Biochemist: A methionine juts from a helix of our target, bacterial UDP-N-acetylglucosamine kinase, toward a 63-residue minibinder.

The target sequence is MKKYILVAGVNGAGKSTLYQSLQSLHDIPRVNTDEILREFGDWRNMIDVMTAGKMAVRKIARYFDEGITFNQETTLCGKSILSNIAKAKKRGYFIELHYIGVENADIAKERVARRIKQGGHGIAEQDIERRFAETFDNLKKVLPESNLTVFYDNTIEFRRFAIYKNGNPVRVSHNVPKWYEKFVADME

The starting binder is MSDAEELRELIREAARQRKGKDGKTEEELIKLFEDFARDFIDFENPDPDDLADVRHLFEIFYN

Modelled complex:
């Protein structure tokens, strides 16, 4: 069974921590633009960033054409991720979403700021705010299209708290984050 | 809106969002994004699947 696996969350939410926790993903192809970029270029160089993006888009297209199981990192923002999920479903892929969130944009901003101070990649705070709002709008659209969705919170410590199948909750912790109650639980 | 019009709008939007950030004019950015898009799409007869790839490319740049 071929799978399209998404490791999703806004910048600063903990996608790297989530990926590290998902040991089964480490034996399959991964599409991560930052990983591709680090092999040859610099994130401050626009040409390098766009070149890495071209390589990522071509890898994804090839994997869909060949029916290859792979995982992709995403913020779950924009229109292209919705289009790729639709393409994967049309191609007979099982859609597996791992979504990690934090309680509010301020936490994400603080963690990105700490990463920059330690020499990591920078992202404008306005972009983090916009992504925080957009990701939940898309999550509502994706959840019913996803065969398996697992929810994680990284507000204080990384933890799994809910499992959905085909848009329906099948296991939900008695202790869920407020962002889940506000943006996810009410879409019933 | 035609696929050709949508392609031009995607390029203009990408250039507008990047304007002033790299020491490049909006016109210079439009030419640059056109060059990147030409690897994925025929500007004369754009295909919807190719247009989706161009949209994905530009969104990677902003994610």
């Amino acid at each position: 069974m071929k799978k399209y696996i998404l490791v999703a969350g806004v910048n600063g939410a903990g996608k790297s921590t989530l990926y590290q926790s998902l040991q089964s993903l480490h034996d399959i192809p991964r599409v991560n633009t930052d990983e591709i970029l680090r092999e040859f270029g610099d994130w401050r160089n626009m040409i390098d960033v766009m070149t890495a993006g071209k390589m990522a888009v071509r890898k994804i297209a090839r994997y869909f054409d060949e029916g290859i199981t792979f995982n992709q990192e995403t913020t779950l923002c924009g229109k292209s991720i919705l289009s790729n999920i639709a393409k994967a479903k049309k191609r007979g892929y099982f859609i597996e979403l791992h979504y990690i969130g934090v309680e509010n944009a301020d936490i994400a901003k603080e963690r990105v700021a700490r990463r920059i101070k330690q020499g990591g990649h920078g992202i404008a705070e306005q972009d983090i705010e916009r992504r925080f709002a957009e990701t939940f709008d898309n999550l509502k659209k994706v959840l019913p299209e996803s065969n398996l969705t697992v929810f994680y919170d990284n507000t204080i410590e990384f933890r799994r708290f809910a499992i959905y199948k085909n848009g329906n909750p099948v296991r939900v912790s008695h202790n869920v984050p407020k962002w889940y109650e506000k943006f996810v639980a009410d879409m019933e | 809106m035609s696929d050709a019009e949508e392609l031009r709008e995607l390029i203009r939007e990408a250039a507008r969002q990047r304007k002033g950030k790299d020491g490049k004019t909006e016109e210079e950015l439009i030419k640059l994004f056109e060059d990147f898009a030409r690897d994925f799409i025929d500007f004369e007869n754009p295909d919807p699947d190719d247009l989706a790839d161009v949209r994905h490319l530009f969104e990677i740049f902003y994610n």

How do they meet?

Structural biologist: That is target Met50, which forms a greasy patch with Met46 and Val57, beside the basic Lys54 and Arg58. The binder's second and third helices cover it. Every structure and outcome here is computed, not measured. Each step edits the best design so far, the parent, and is judged against it.

Biochemist: Does L57I, in the third helix, make a better or a worse binder?

Structural biologist: Neither; it is predicted to stay comparable, so the parent stands. Leu57 rests against target Met50, Gly53 and Lys54, while isoleucine meets Lys54 and Val57, apparently an even trade of hydrophobic packing.

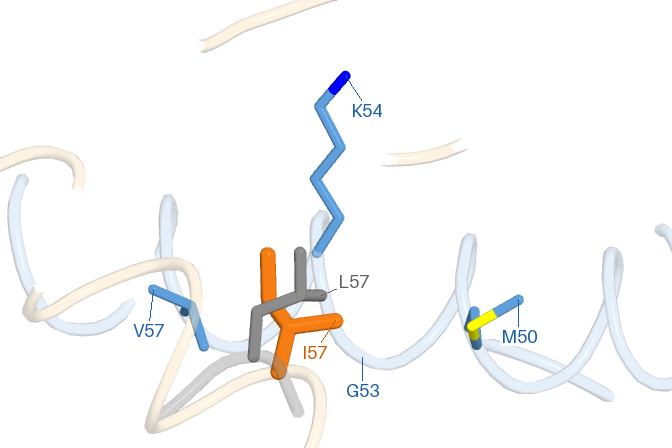
L57I beside target Met50, Gly53, Lys54 and Val57, with the old side chain gray, the new one orange and target residues blue. The close-ups each come from a single predicted structure, whose polar contacts are dashed; the text counts only contacts that most of the models share.

Biochemist: Tell me whether F36Y+D39R, in the second helix, gains or loses affinity.

Structural biologist: It loses predicted affinity. Phe36 touches target Ile47, Met50 and Lys54, whereas tyrosine keeps only Met50. Arg39 gives up the aspartate's salt bridges to target Lys54 and Arg58. I suspect the charge reversal, though this step cannot separate the edits.

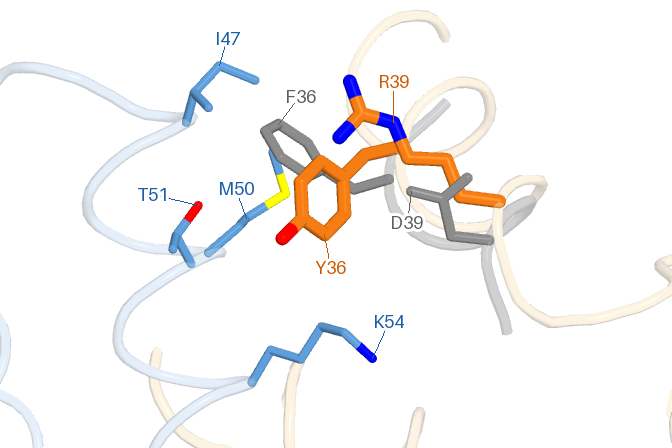
F36Y+D39R, with the old binder laid onto the new pose, near target Ile47, Met50 and Lys54.

Biochemist: Is binding preserved with D39Y alone?

Structural biologist: No, predicted binding falls sharply, and the binder cannot be placed reliably. Tyrosine has no negative charge to offer target Lys54 and Arg58, which suggests that those salt bridges matter.

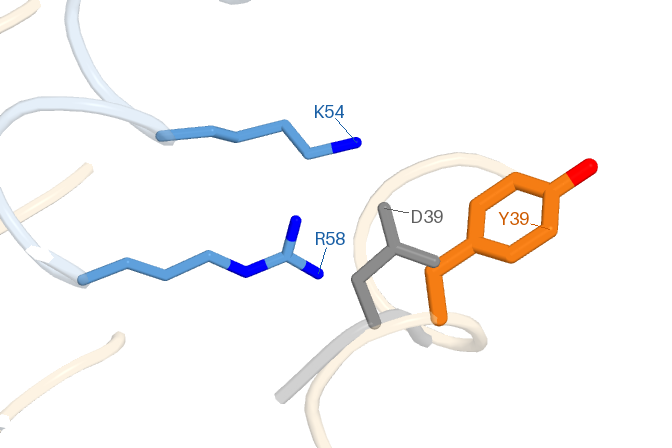
D39Y laid onto the parent's pose, beside target Lys54 and Arg58.

Biochemist: Is R55H+F58M, in the third helix, better or worse?

Structural biologist: A worse binder, by prediction. In the parent, Arg55 lies against target Lys79 and Phe58 against target Met50. The variant's placement is uncertain, so I cannot say which contact suffers.

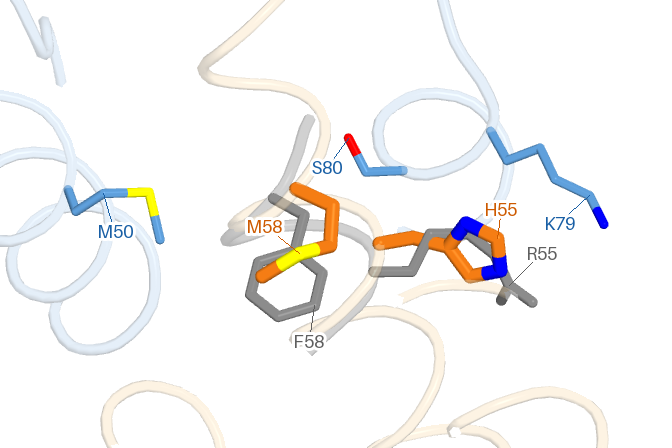
R55H+F58M with target Met50, Lys79 and Ser80.

Biochemist: Does L29F+D53A gain or lose affinity?

Structural biologist: It is predicted to lose a great deal, with no dependable pose. Leu29, in the second helix, touches target Met46; Asp53, in the third, touches target Val57. Crowding by the ring or removal of the acid could be responsible.

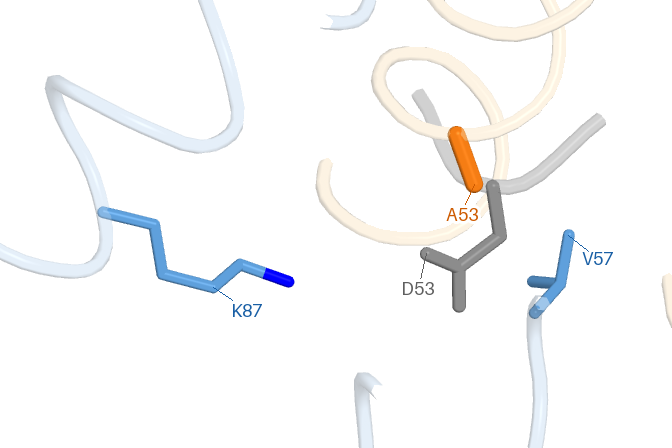
D53A laid onto the parent's pose, near target Val57 and Lys87.

Biochemist: Does binding survive L32I+I60F?

Structural biologist: Yes, predicted binding is essentially preserved, and the parent stays. In the second helix, Ile32 keeps leucine's contact with target Met46 but drops Ile47. In the third, Phe60 covers target Thr33 and Gly53 as isoleucine does, so a larger hydrophobe seems to fit.

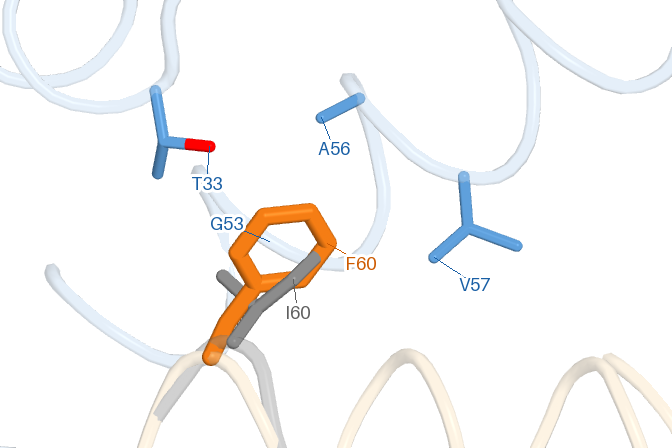
I60F with target Thr33, Gly53, Ala56 and Val57.

Biochemist: Would you assess R18F+D22M as better or worse?

Structural biologist: Neither; modelled binding is comparable, and neither edit is kept. Binder position 18, in the first helix, only grazes target Met46 either way. Loop position 22 leans on that methionine before and after, while binder Leu29 loses it. The added hydrophobic surface brings no evident benefit.

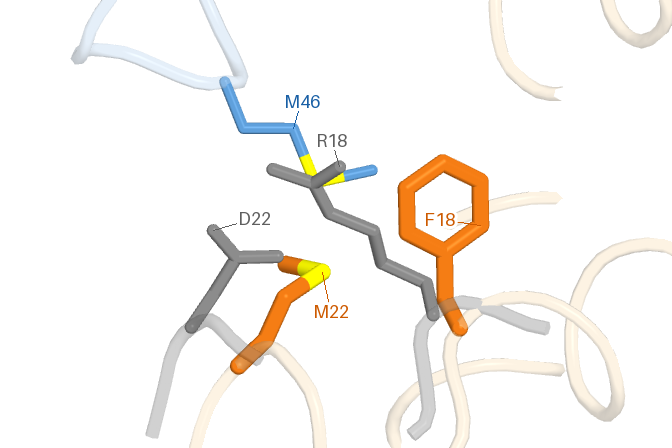
R18F+D22M around target Met46.

Biochemist: Tell me whether R18V+E59K gains or loses affinity.

Structural biologist: It loses heavily in the prediction, leaving no trustworthy pose. Arg18 is peripheral, but third-helix Glu59 hydrogen-bonds to the backbone of target Lys79 and Ser80, and to the serine's side chain. Lysine cannot accept such bonds, making it the likelier cause, though it is not tested alone.

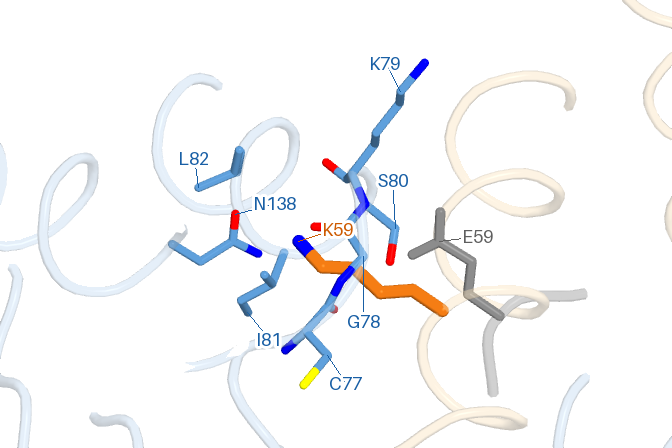
E59K laid onto the parent's pose, near target Gly78, Lys79 and Ser80.

Biochemist: Is binding preserved with Y62F, at the end of the third helix?

Structural biologist: Preserved and improved, by prediction, so this becomes the parent. Both residues hydrogen-bond to target Arg131 through their backbone, which needs no hydroxyl. Binder Asp53 gains a salt bridge to target Lys87, which may help, but the local contacts do not explain the gain.

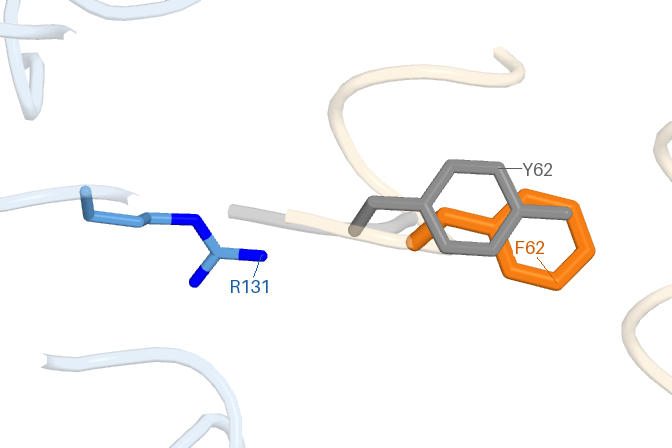
Y62F beside target Arg131.

Biochemist: Does I60Q+F62W make that parent better or worse?

Structural biologist: Worse, as modelled. Gln60 hydrogen-bonds to target Thr33 and the Gly53 backbone, where isoleucine simply packs, and Trp62 retains the backbone bond to target Arg131. Burying an amide may cost more than its bonds repay, although tryptophan's bulk could also contribute.

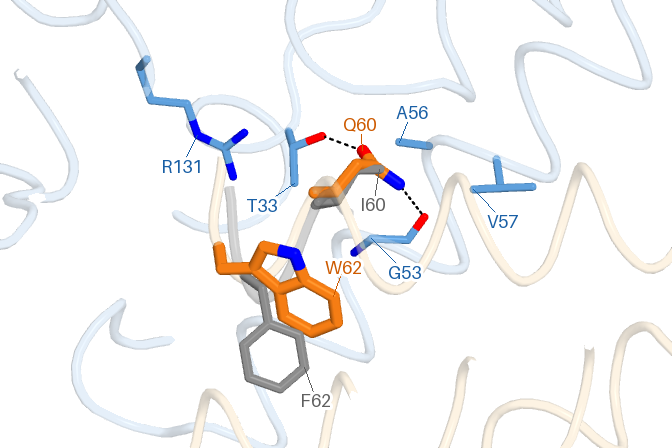
I60Q+F62W with target Thr33, Gly53 and Arg131.

Biochemist: Does Q17R+F36Y gain or lose affinity?

Structural biologist: It gains predicted affinity, and both edits carry forward. First-helix position 17 has no stable target contact before or after. The ring at 36 shifts from target Ile47 and Met50 to Met50 and Lys54, where a polar hydroxyl may suit the patch's edge. Neither edit earns sole credit, but this points further toward D39R as the trouble in F36Y+D39R.

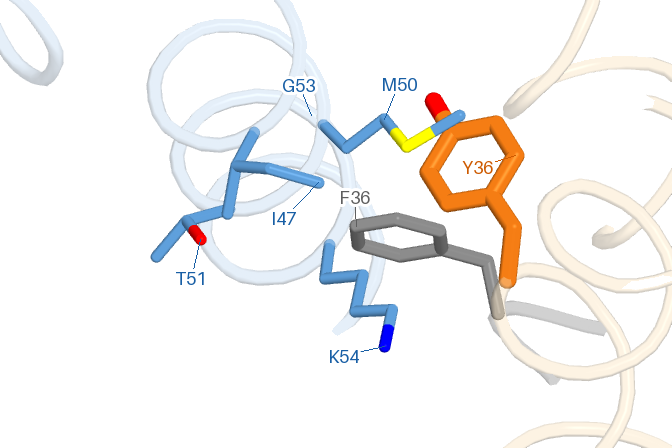
F36Y with target Ile47, Met50 and Lys54.

Biochemist: Is binding preserved in Y36W?

Structural biologist: No, it is predicted to be greatly reduced, with no reliable placement. Tyrosine fits against target Met50 and Lys54, and the larger indole presumably does not.

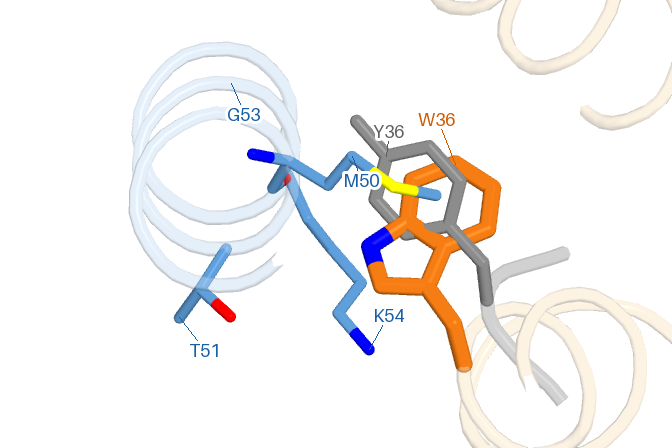
Y36W with target Met50, Thr51, Gly53 and Lys54.

Biochemist: Is K21M, in the loop after the first helix, better or worse?

Structural biologist: A far worse binder in the prediction, and its pose is uncertain. Lys21 has no persistent target contact, so the contacts leave this unexplained.

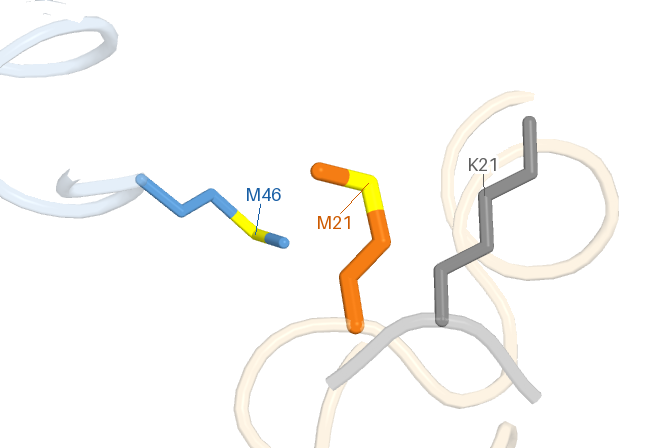
K21M with target Met46.

Biochemist: Tell me whether H56F+N63Q gains or loses affinity.

Structural biologist: It loses computed affinity. Third-helix His56 touches target Val57 and Ser80; phenylalanine adds target Ala56, while binder Ile60 loses target Gly53. At the binder's terminus, Gln63 keeps the backbone bond to target Arg131 but loses asparagine's side-chain bond and packing. Either edit could be responsible.

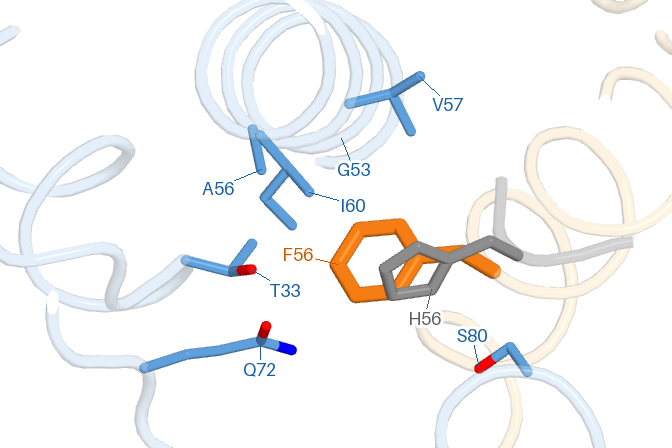
H56F, from H56F+N63Q, near target Ala56, Val57 and Ser80.

Biochemist: Is binding preserved with E13D+N63Q?

Structural biologist: Preserved and improved in the prediction, giving a new parent. First-helix position 13 makes no lasting target contact with either acid. Gln63 gives up asparagine's bonds to target Arg131 and merely brushes it, along with Thr33, His121 and Ile123. These contacts do not account for the gain, and neither edit is isolated.

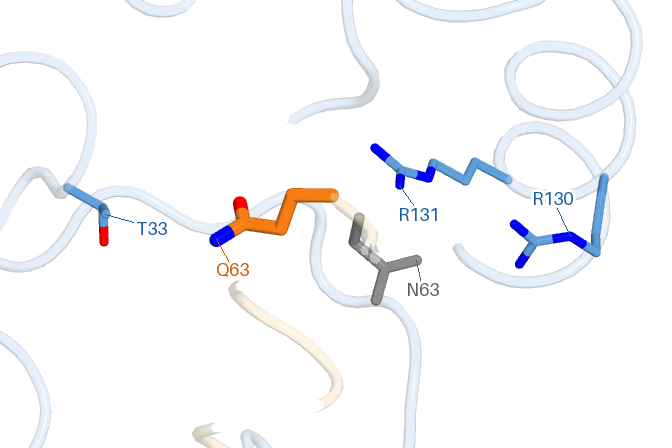
N63Q with target Thr33, Arg130 and Arg131.

Biochemist: Does F58L make a better or a worse binder?

Structural biologist: A far worse one, by prediction. Neither this parent's Phe58 nor the leucine steadily touches the target, but binder Ile60 loses target Thr33. Perhaps the ring helps position the third helix.

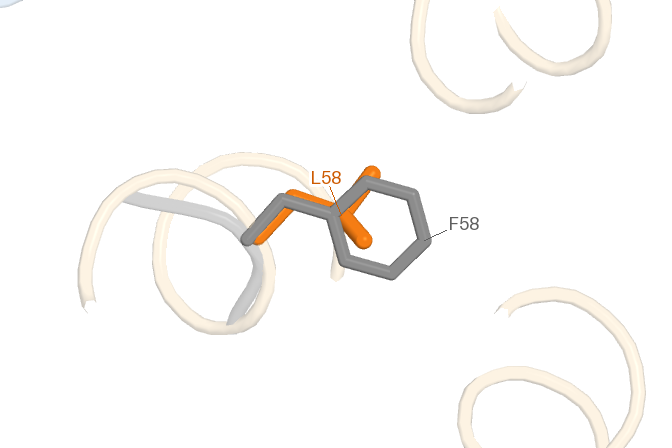
F58L, with no target residue close enough to draw.

Biochemist: Does H56F alone gain or lose affinity?

Structural biologist: It loses much of its predicted affinity. Phenylalanine keeps target Val57 and adds Ala56, but lets go of Ser80. Both variants carrying it fare worse, suggesting that this spot prefers the smaller, polar histidine.

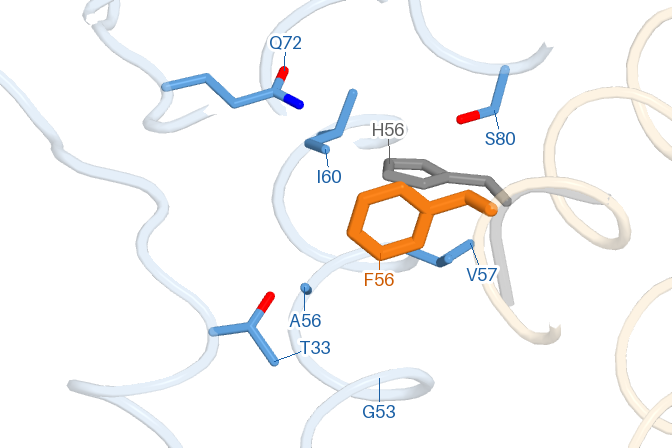
H56F near target Ala56, Val57, Gln72 and Ser80.

Biochemist: Which design is best overall?

Structural biologist: The one carrying E13D+Q17R+F36Y+Y62F+N63Q. It is predicted to bind far better than the start, with a confidently modelled interface.

Its sequence is MSDAEELRELIRDAARRRKGKDGKTEEELIKLFEDYARDFIDFENPDPDDLADVRHLFEIFFQ

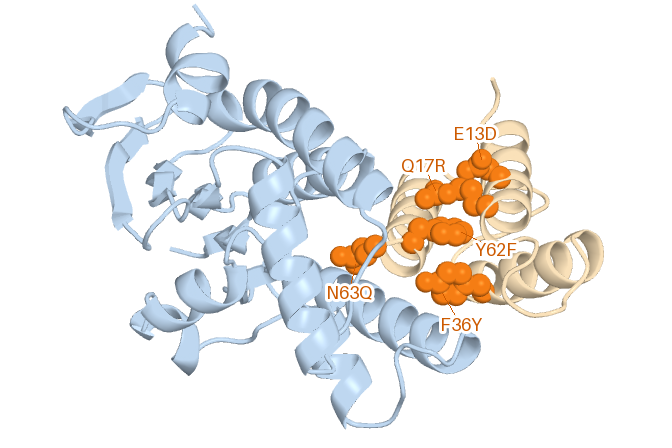
The final complex, with the target pale blue, the binder pale orange and side chains that differ from the start as orange spheres.

Biochemist: What does this target want from a binder?

Structural biologist: The predictions favor a hydrophobic face bordered by acids. Binder Leu29, Leu32, Phe33 and Phe61 cover the patch around target Met46 and Met50, while binder Phe40 and Leu57 lie against target Lys54 and Val57. Binder position 60 suits a hydrophobe, isoleucine or phenylalanine, over target Thr33 and Gly53. Position 36 accommodates phenylalanine or tyrosine, and position 62 favors phenylalanine.

Around that face, binder Asp39 pairs with target Lys54 and Arg58, Asp53 with target Lys87, and Glu59 with the backbone of target Lys79 and Ser80.

The predictions argue against replacing those acids, putting tryptophan at binder position 36 or putting phenylalanine at 56. Glutamine at 60 is suspect too. They also favor keeping binder Lys21 and Phe58, even though neither holds the target directly in the final design.